Tuning a nanobody against a PdaC domain protein

Target, a deacetylase PdaC domain-containing protein from Flavobacteriaceae: MNIKLAILIVILLAFGCKKKDELSYKPLSFKSEKCADCPKVIVDIFEFNDGNELAKVVNSALKKEVINQLIYDDEIKVSSIEEAISSFKNGYLELKKMYPDETLGWEADIKGSVLYENVDVLSIKLETYIFTGGAHGYSVTRLLNFDKKKNIALENWELFNDPEGFKHFAELKFKIQEDIPQNGTINSTGLMFENDEFYLPNNIGFTKNGLQLIYNQYEVASYADGPMSITLPYAEIRNYLAVEIK

Starting binder, a nanobody of 124 residues: QVQLVESGGGLVQAGGSLRLSCAASRRIPSDNDMAWFRQAPGKEREFVAKIGRFPGSTTYGDSVKGRFTISRDNAEYLVYLQMDSLKPEDTAVYYCAAALRPTDDVSVYLFHYWGQGTQVTVSS

Co-folded model of the target and the binder:
Amino acid sequence: MNIKLAILIVILLAFGCKKKDELSYKPLSFKSEKCADCPKVIVDIFEFNDGNELAKVVNSALKKEVINQLIYDDEIKVSSIEEAISSFKNGYLELKKMYPDETLGWEADIKGSVLYENVDVLSIKLETYIFTGGAHGYSVTRLLNFDKKKNIALENWELFNDPEGFKHFAELKFKIQEDIPQNGTINSTGLMFENDEFYLPNNIGFTKNGLQLIYNQYEVASYADGPMSITLPYAEIRNYLAVEIK
Amino acid sequence: QVQLVESGGGLVQAGGSLRLSCAASRRIPSDNDMAWFRQAPGKEREFVAKIGRFPGSTTYGDSVKGRFTISRDNAEYLVYLQMDSLKPEDTAVYYCAAALRPTDDVSVYLFHYWGQGTQVTVSS
Repeated sequence: MNIKLAILIVILLAFGCKKKDELSYKPLSFKSEKCADCPKVIVDIFEFNDGNELAKVVNSALKKEVINQLIYDDEIKVSSIEEAISSFKNGYLELKKMYPDETLGWEADIKGSVLYENVDVLSIKLETYIFTGGAHGYSVTRLLNFDKKKNIALENWELFNDPEGFKHFAELKFKIQEDIPQNGTINSTGLMFENDEFYLPNNIGFTKNGLQLIYNQYEVASYADGPMSITLPYAEIRNYLAVEIK
Repeated sequence: QVQLVESGGGLVQAGGSLRLSCAASRRIPSDNDMAWFRQAPGKEREFVAKIGRFPGSTTYGDSVKGRFTISRDNAEYLVYLQMDSLKPEDTAVYYCAAALRPTDDVSVYLFHYWGQGTQVTVSS
């Protein structure tokens, strides 16, 4: 039985030229059981207060993403983070049973934070570290975006009214940042884009400095090159966006 | 669970060729590393080949390098192992495997999904 104490964060809003409507939320933490044969799992996220439609959408999307990061067997229905932690533990125990001398302790560390919020949009960042053996772990950043007026989660294609124009502009800026010749192909300096064609990353999100594009480790480059990111200022991309950012 | 099903095994004379196929369920993300392992009678499972998301991300075991080629069709969730210049010591049960996470490593305990195997027998 897990009883969570609600921590209400009261945000004082100063009335000015534009009213700021921020969602209130409380910390939500999960830890695996400590034992000799238990993986170490820490999940530090948050839960928006129940009682409105956007909060339900965000909480559901965040929970689903955490579950997806932890689940060992996607054929077994998992509907809670506690069940996802059990799934992760079962994956470890099954492997250790088969290879008792070769299996290192598994770890997962998942941290959620609000990346950006205004009256129109909410962006959430989920940072995950998972170790399931080998020379090093695997880190991934997930960016989740929400339309606060429509009360929906936004897919990457819903961020743009001109997705092809944005992709072309992003390629130009990415090549400049990464020192790739404009007349060269995207992989000409050693990157690993599929089919030697530029594509937008899976993770795009709003920040105070612009729209952030994140390629995770292994997405378009080797582990040694690390994750790659670019932030595009809103002034340069406003005409491509389907969501209003001022 | 992810379902992996191997096919294409059989009996072949030394110097011959075989092409193995591995069909994966549509639940494996295209980014998962896919691999072939083999196990000869009385021996432990041995790494054969691994492929990541794209063709340049292949790794081969020393005993098969230059003779075997791994490839994948992400749209159809298929992985292939083309085996050329086969030798009697290539005789084994060949297993398809998938990792949950991208990895640079080829150790068996990093692969969580396994097929049932297909027999390859190379006669002298």

The starting binder meets the site mostly through its CDR3 loop. The target offers a hydrophobic patch around Tyr72, Leu95 and Trp106, a helical stretch ending near Tyr99, a loop running through Gly133 and His136, and the rings of Tyr138 and Tyr218. Its acidic Asp73, Asp74 and Glu75 face CDR1 and the binder's N-terminus, while its Met192 faces CDR2.

All structures and binding effects here are model predictions, so experiments might show something different. Residues are numbered sequentially along each chain, not by an antibody scheme. Each step mutates the incumbent, the best binder so far, and is compared with it.

1. His112 in CDR3 rests against the target's Tyr72, Leu95 and Trp106. What is the verdict on p.His112Phe? Result: favourable; predicted binding goes up sharply, and this becomes the incumbent. Phenylalanine keeps the target's Tyr72 and Leu95, leaves Trp106, and reaches Gly91, Glu94 and Met98. A nonpolar ring probably suits this greasy surface better than a polar imidazole. Elsewhere, the binder's Arg26 gains salt bridges to the target's Asp73 and Asp74.

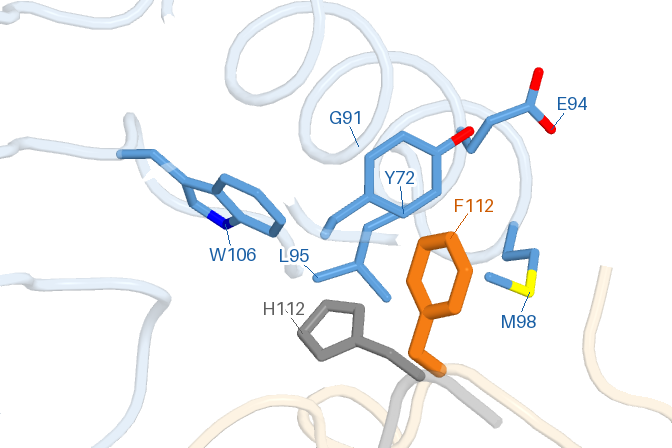
p.His112Phe beside the target's Tyr72, Leu95, Met98 and Trp106, with the old side chain gray, the new one orange and target residues blue. Dashes in these pictures mark polar contacts in a single prediction; the text follows the consensus of the predictions, so the two can differ.

2. In CDR3, Arg101 hydrogen-bonds to the target's Gln69 backbone and touches its Ile130, while Pro102 lies against the target's Tyr138 and Tyr218. Do p.Arg101Tyr and p.Pro102Val together cost us anything? Result: yes, a great deal of predicted binding is lost. The variant has no reliable placement on the target. Removing a charge and a rigid proline at once may unsettle the loop, but this step cannot divide the blame.

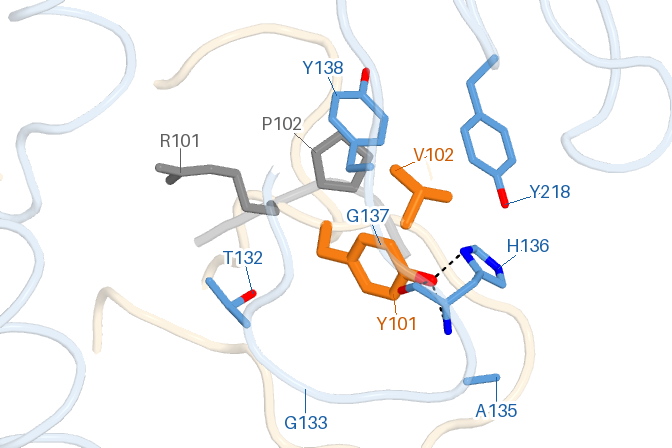
p.Arg101Tyr and p.Pro102Val with the target's Thr132, His136, Tyr138 and Tyr218.

3. Arg26 in CDR1 forms salt bridges with the target's Asp73, Asp74 and Glu75. Is p.Arg26Gly a help, a hindrance or neither? Result: neither, really; predicted binding is about the same, and the incumbent stays. Glycine only grazes the target's Glu75. Salt bridges often yield little when water can solvate the charges instead, which may be the case here.

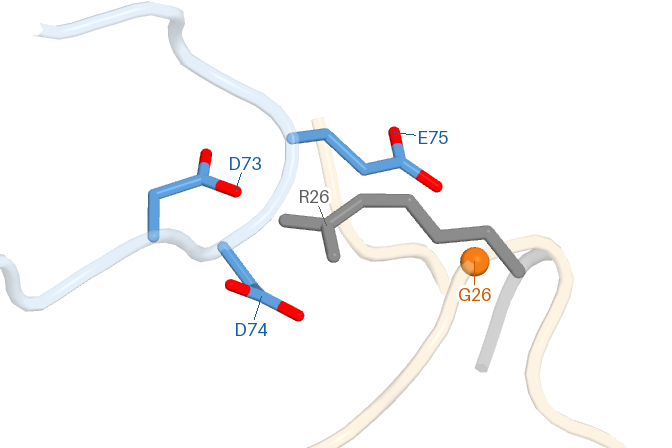
p.Arg26Gly next to the target's Asp73, Asp74 and Glu75.

4. Phe111 in CDR3 hydrogen-bonds through its backbone to the target's Tyr99. How does p.Phe111Arg change binding? Result: it severely erodes predicted binding, and no dependable pose emerges. Arginine could make the same backbone bond, so that contact does not explain the loss. Perhaps the phenyl ring supports the fold of CDR3.

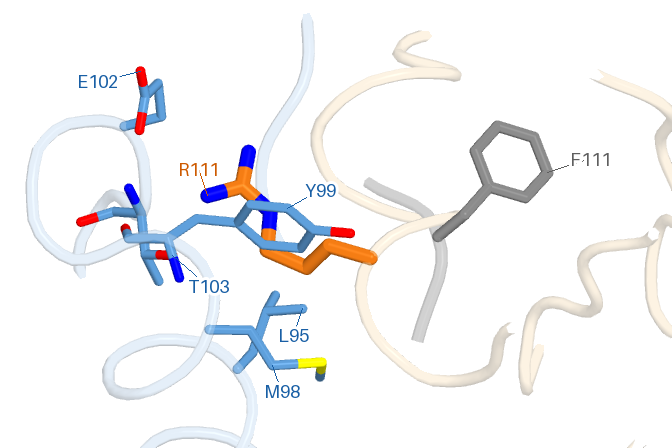
p.Phe111Arg, with the variant laid onto the earlier design's pose, near the target's Leu95, Met98 and Tyr99.

5. We need a binder at least as good as the incumbent, whose Arg26 pairs with the target's Asp73, Asp74 and Glu75. Does p.Arg26Ala clear that bar? Result: yes, it roughly matches the incumbent in predicted binding, without replacing it. Alanine makes no lasting contact with the target. As with glycine, the charge seems dispensable.

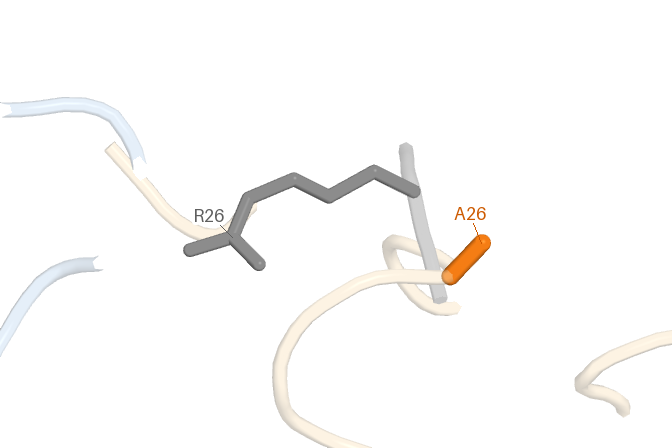
p.Arg26Ala, with the old binder laid onto the new pose and no target residue near enough to draw.

6. Pro102 in CDR3 sits against the target's Tyr138 and Tyr218. What verdict does p.Pro102Ile earn? Result: unfavourable; predicted binding drops steeply, and the variant cannot be placed with confidence. Isoleucine is hydrophobic too, so the likely loss is proline's backbone restraint or its compact fit against aromatic rings. Valine may have done similar harm in step 2.

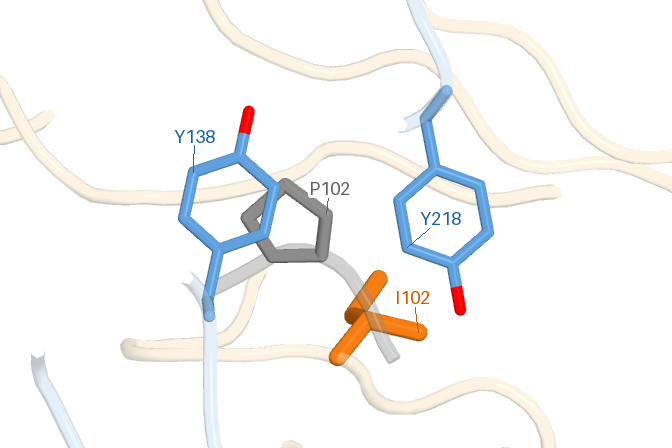
p.Pro102Ile beside the target's Tyr138 and Tyr218.

7. Arg26 pairs with the target's acidic loop, and Tyr109 in CDR3 leans on the target's Tyr99 and Glu102. Is there a cost to combining p.Arg26Lys and p.Tyr109Arg? Result: yes, predicted binding falls heavily. Lys26 keeps a salt bridge only to the target's Asp74. Arg109 touches the same residues as tyrosine did, but forms no salt bridge with the nearby glutamate. Given how tolerant position 26 has been, losing the ring at 109 is the likelier cause.

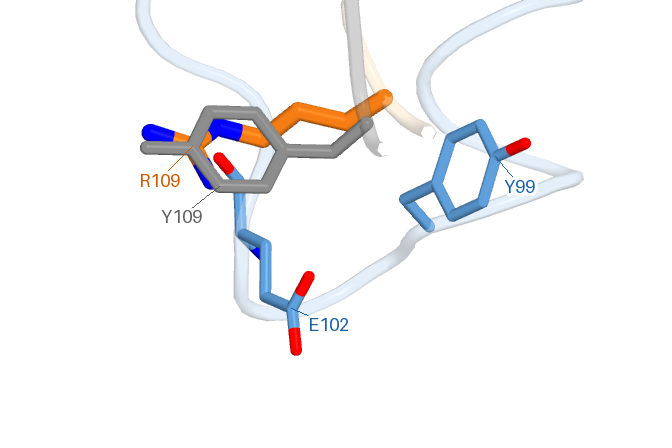
p.Tyr109Arg with the target's Tyr99 and Glu102.

8. Phe112 nestles among the target's Tyr72, Gly91, Glu94, Leu95 and Met98. Does p.Phe112Trp help, hinder or do neither? Result: it is a major hindrance to predicted binding. Tryptophan touches the target's Tyr72 and Trp106 but gives up the helix from Gly91 to Met98, and the binder's Leu100 loses its own contact with that Trp106. The larger indole probably cannot sit where phenylalanine does, and shifts the loop.

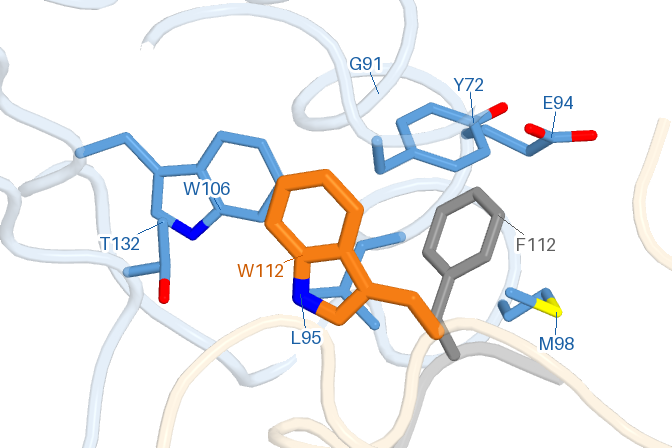
p.Phe112Trp among the target's Tyr72, Glu94, Leu95, Met98 and Trp106.

9. Leu100 in CDR3 touches the target's Trp106. What does p.Leu100Ile do to binding? Result: it erodes predicted binding. Isoleucine keeps that contact, and although the binder's Asp105 loses a hydrogen bond to the target's Ala135 backbone, that also happened harmlessly in steps 3 and 5. The contacts thus explain little. Branching close to the backbone may suit this part of the loop poorly.

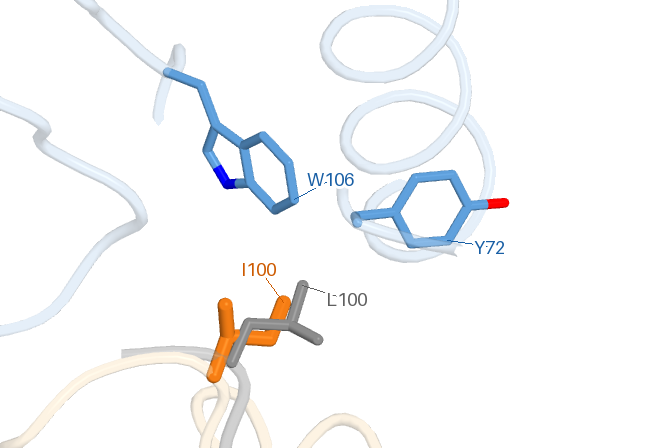
p.Leu100Ile near the target's Tyr72 and Trp106.

10. Arg26 again starts out paired with the target's Asp73, Asp74 and Glu75. Is p.Arg26Lys, on its own, at least as good as the incumbent? Result: yes, predicted binding is about level, and the incumbent stays. Lysine keeps the salt bridges to the target's Asp74 and Glu75. This strengthens the case against Arg109 in step 7.

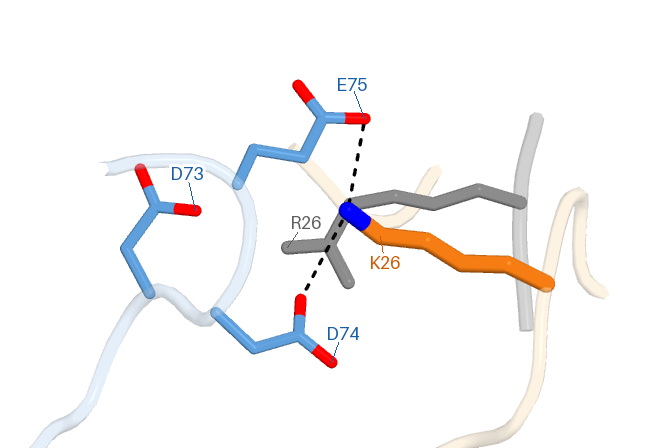
p.Arg26Lys facing the target's Asp73, Asp74 and Glu75.

11. Tyr109 rests on the target's Tyr99 and Glu102. What is the verdict on p.Tyr109Leu? Result: unfavourable; predicted binding goes down a long way. Leucine touches the same residues, but the binder's Val108, Phe111 and Trp114 all lose their hydrogen bonds to the target's Tyr99. The tyrosine at 109 may help hold that whole arrangement in register.

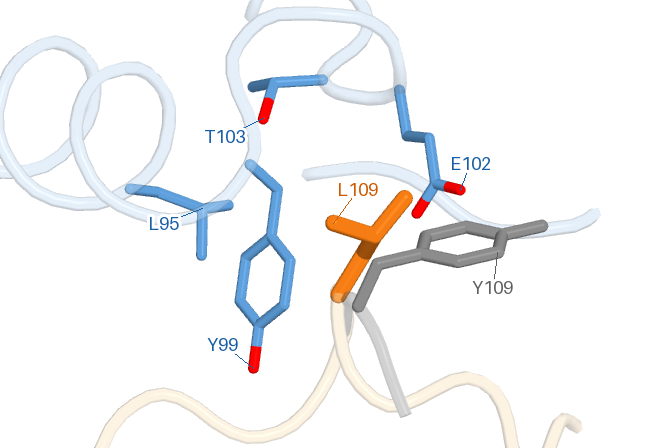
p.Tyr109Leu with the target's Leu95, Tyr99 and Glu102.

12. Arg26 meets the target's acidic loop, and Leu100 meets the target's Trp106. Do p.Arg26Lys and p.Leu100Ile cost anything as a pair? Result: yes, the predicted loss is large. Lys26 still pairs with the target's Asp74 and Glu75, and Ile100 still touches its Trp106. Isoleucine is the likelier culprit given steps 9 and 10, but the contacts do not show why the pair fares worse than either mutation alone.

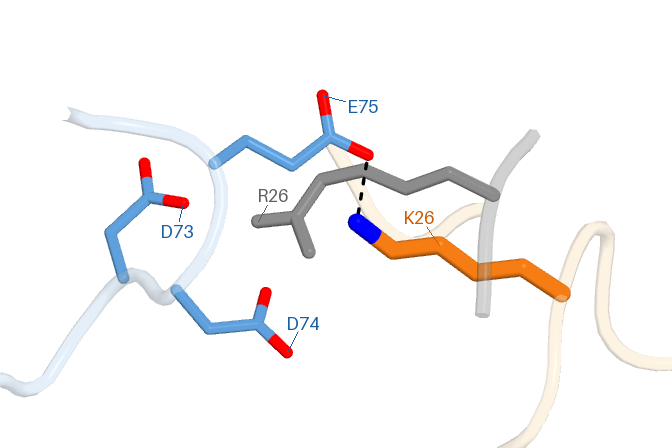
p.Arg26Lys alongside the target's Asp73, Asp74 and Glu75.

13. With Tyr109 lying against the target's Tyr99 and Glu102, is p.Tyr109Val a help, a hindrance or neither? Result: a hindrance to predicted binding, though a milder one than leucine. Valine keeps both neighbours, while the binder's Phe111 loses its backbone bond to the target's Tyr99. Arginine, leucine and valine all reach this spot, which suggests that tyrosine's ring or hydroxyl supplies something beyond simple contact.

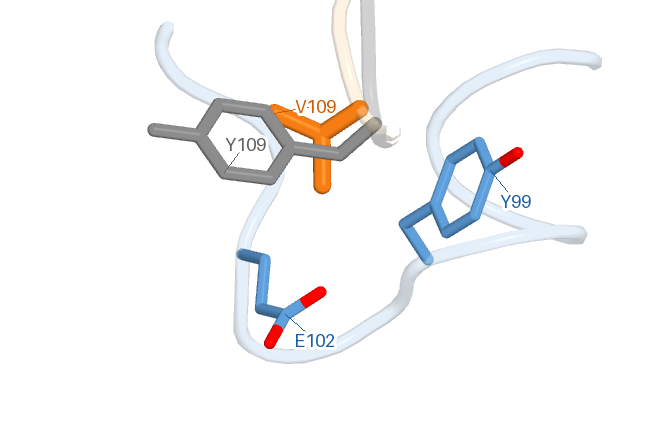
p.Tyr109Val beside the target's Tyr99 and Glu102.

14. Pro55 in CDR2 touches the target's Glu194, and Arg101 engages the target's Gln69 backbone and Ile130. How do p.Pro55Trp and p.Arg101His change binding? Result: together they erode predicted binding. Trp55 only brushes the target's Glu194, and His101 keeps Ile130 but loses the hydrogen bond. Neither side chain finds a new partner to offset what is lost, and either could be responsible.

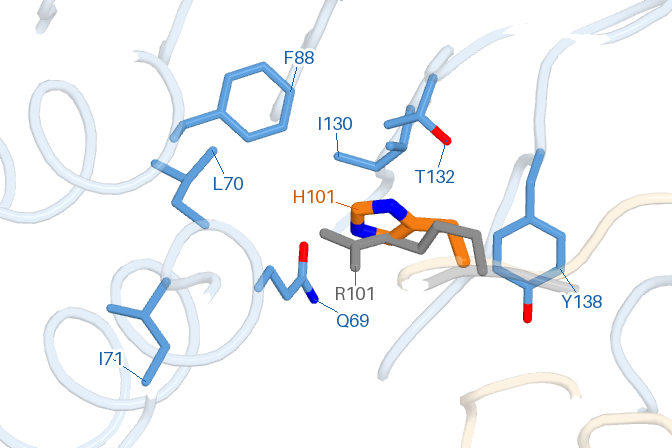
p.Arg101His among the target's Gln69, Leu70, Phe88, Ile130 and Thr132.

15. Pro55 sits against the target's Glu194. Does p.Pro55Asn at least match the incumbent? Result: yes, it surpasses it in predicted binding and becomes the new incumbent. Asparagine hydrogen-bonds to the backbone of the target's Met192 and Tyr218 and also nestles against Met192. The binder's framework Arg72 gains a salt bridge to the target's Glu194. A small amide probably suits these available backbone groups, and unlike proline it can donate hydrogen bonds.

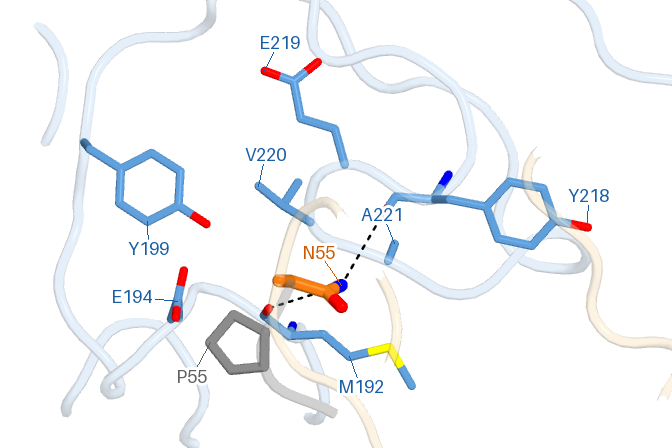
p.Pro55Asn near the target's Met192, Glu194 and Tyr218.

16. Ser30 in CDR1 has no persistent target contact, while Arg101 bonds to the target's Gln69 backbone and touches its Ile130. What verdict do p.Ser30His and p.Arg101Phe earn? Result: favourable; predicted binding goes up, and both join the incumbent. His30 lies against the target's Gln69 and hydrogen-bonds to its Ile71 backbone. Phe101 settles among the target's Leu70, Tyr72, Phe88, Trp106, Ile130 and Thr132, a largely hydrophobic pocket that plausibly prefers a nonpolar ring. Neither mutation is tested alone, so the credit is shared. Tyrosine and histidine at 101 fared badly, but both are more polar and each came with another mutation.

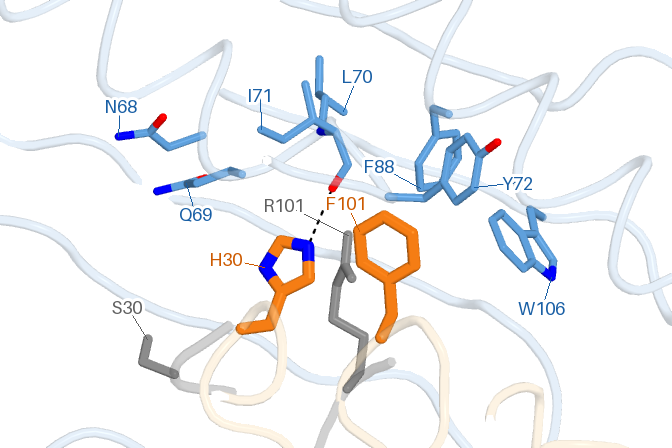
p.Arg101Phe and p.Ser30His with the target's Gln69, Leu70, Ile71, Tyr72, Phe88 and Trp106.

17. In CDR3, Leu100 now touches the target's Tyr72, Gly91 and Trp106, and Leu110 covers the target's Gly133 and Gly134. Do p.Leu100Ile and p.Leu110Ile cost us anything? Result: yes, predicted binding is lost, and the incumbent stays. Ile100 keeps its neighbours, while Ile110 slips off the target's Gly134. Isoleucine at 100 was already a handicap on its own, so the share due to position 110 is uncertain.

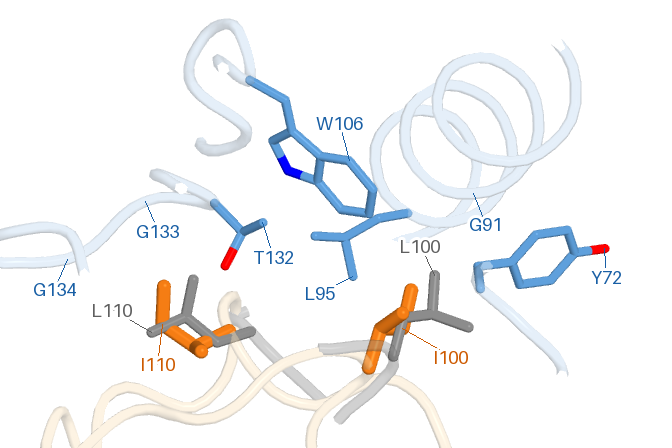
p.Leu100Ile and p.Leu110Ile with the target's Tyr72, Gly91, Trp106, Gly133 and Gly134.

The best design overall comes from step 16 and carries p.Ser30His, p.Pro55Asn, p.Arg101Phe and p.His112Phe. Its predicted binding is far better than the starting binder's, and its interface is modelled with confidence.

Final binder: QVQLVESGGGLVQAGGSLRLSCAASRRIPHDNDMAWFRQAPGKEREFVAKIGRFNGSTTYGDSVKGRFTISRDNAEYLVYLQMDSLKPEDTAVYYCAAALFPTDDVSVYLFFYWGQGTQVTVSS

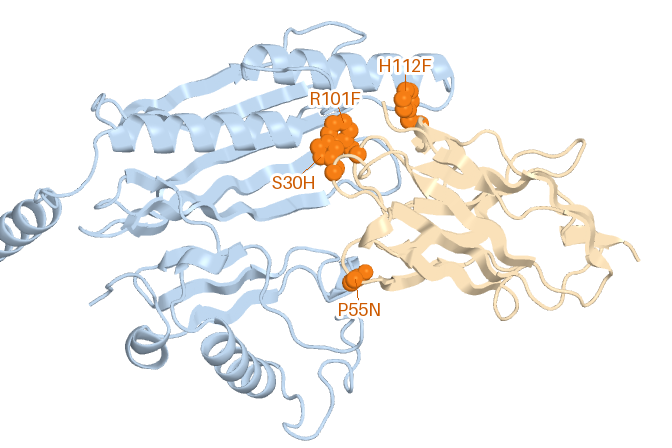
The whole final complex, with the target pale blue, the binder pale orange and the side chains that differ from the start as orange spheres.

So what does this target want? The predictions favor a CDR3 that fits its hydrophobic surfaces closely. The clearest preference is for phenylalanine at binder position 112, against the target's Glu94, Leu95 and Met98, where histidine seems too polar and tryptophan too large. Phenylalanine at 101, in the pocket around the target's Phe88 and Trp106, is favored together with histidine at 30. In CDR2, the predictions favor asparagine at 55, a small polar side chain that reaches the target's backbone at Tyr218.

They also favor keeping the binder's Leu100, Pro102, Tyr109 and Phe111, and more tentatively Leu110. The binder's Asp104 hydrogen-bonds to the target's His136 and Tyr218 in both the starting and final models, though it is never varied. The changes to avoid are beta-branched residues at 100 or 102, aliphatic or basic replacements at 109, and arginine at 111. Position 26 is forgiving: despite the acidic target loop beside it, glycine, alanine and lysine are each predicted to bind about as well as arginine.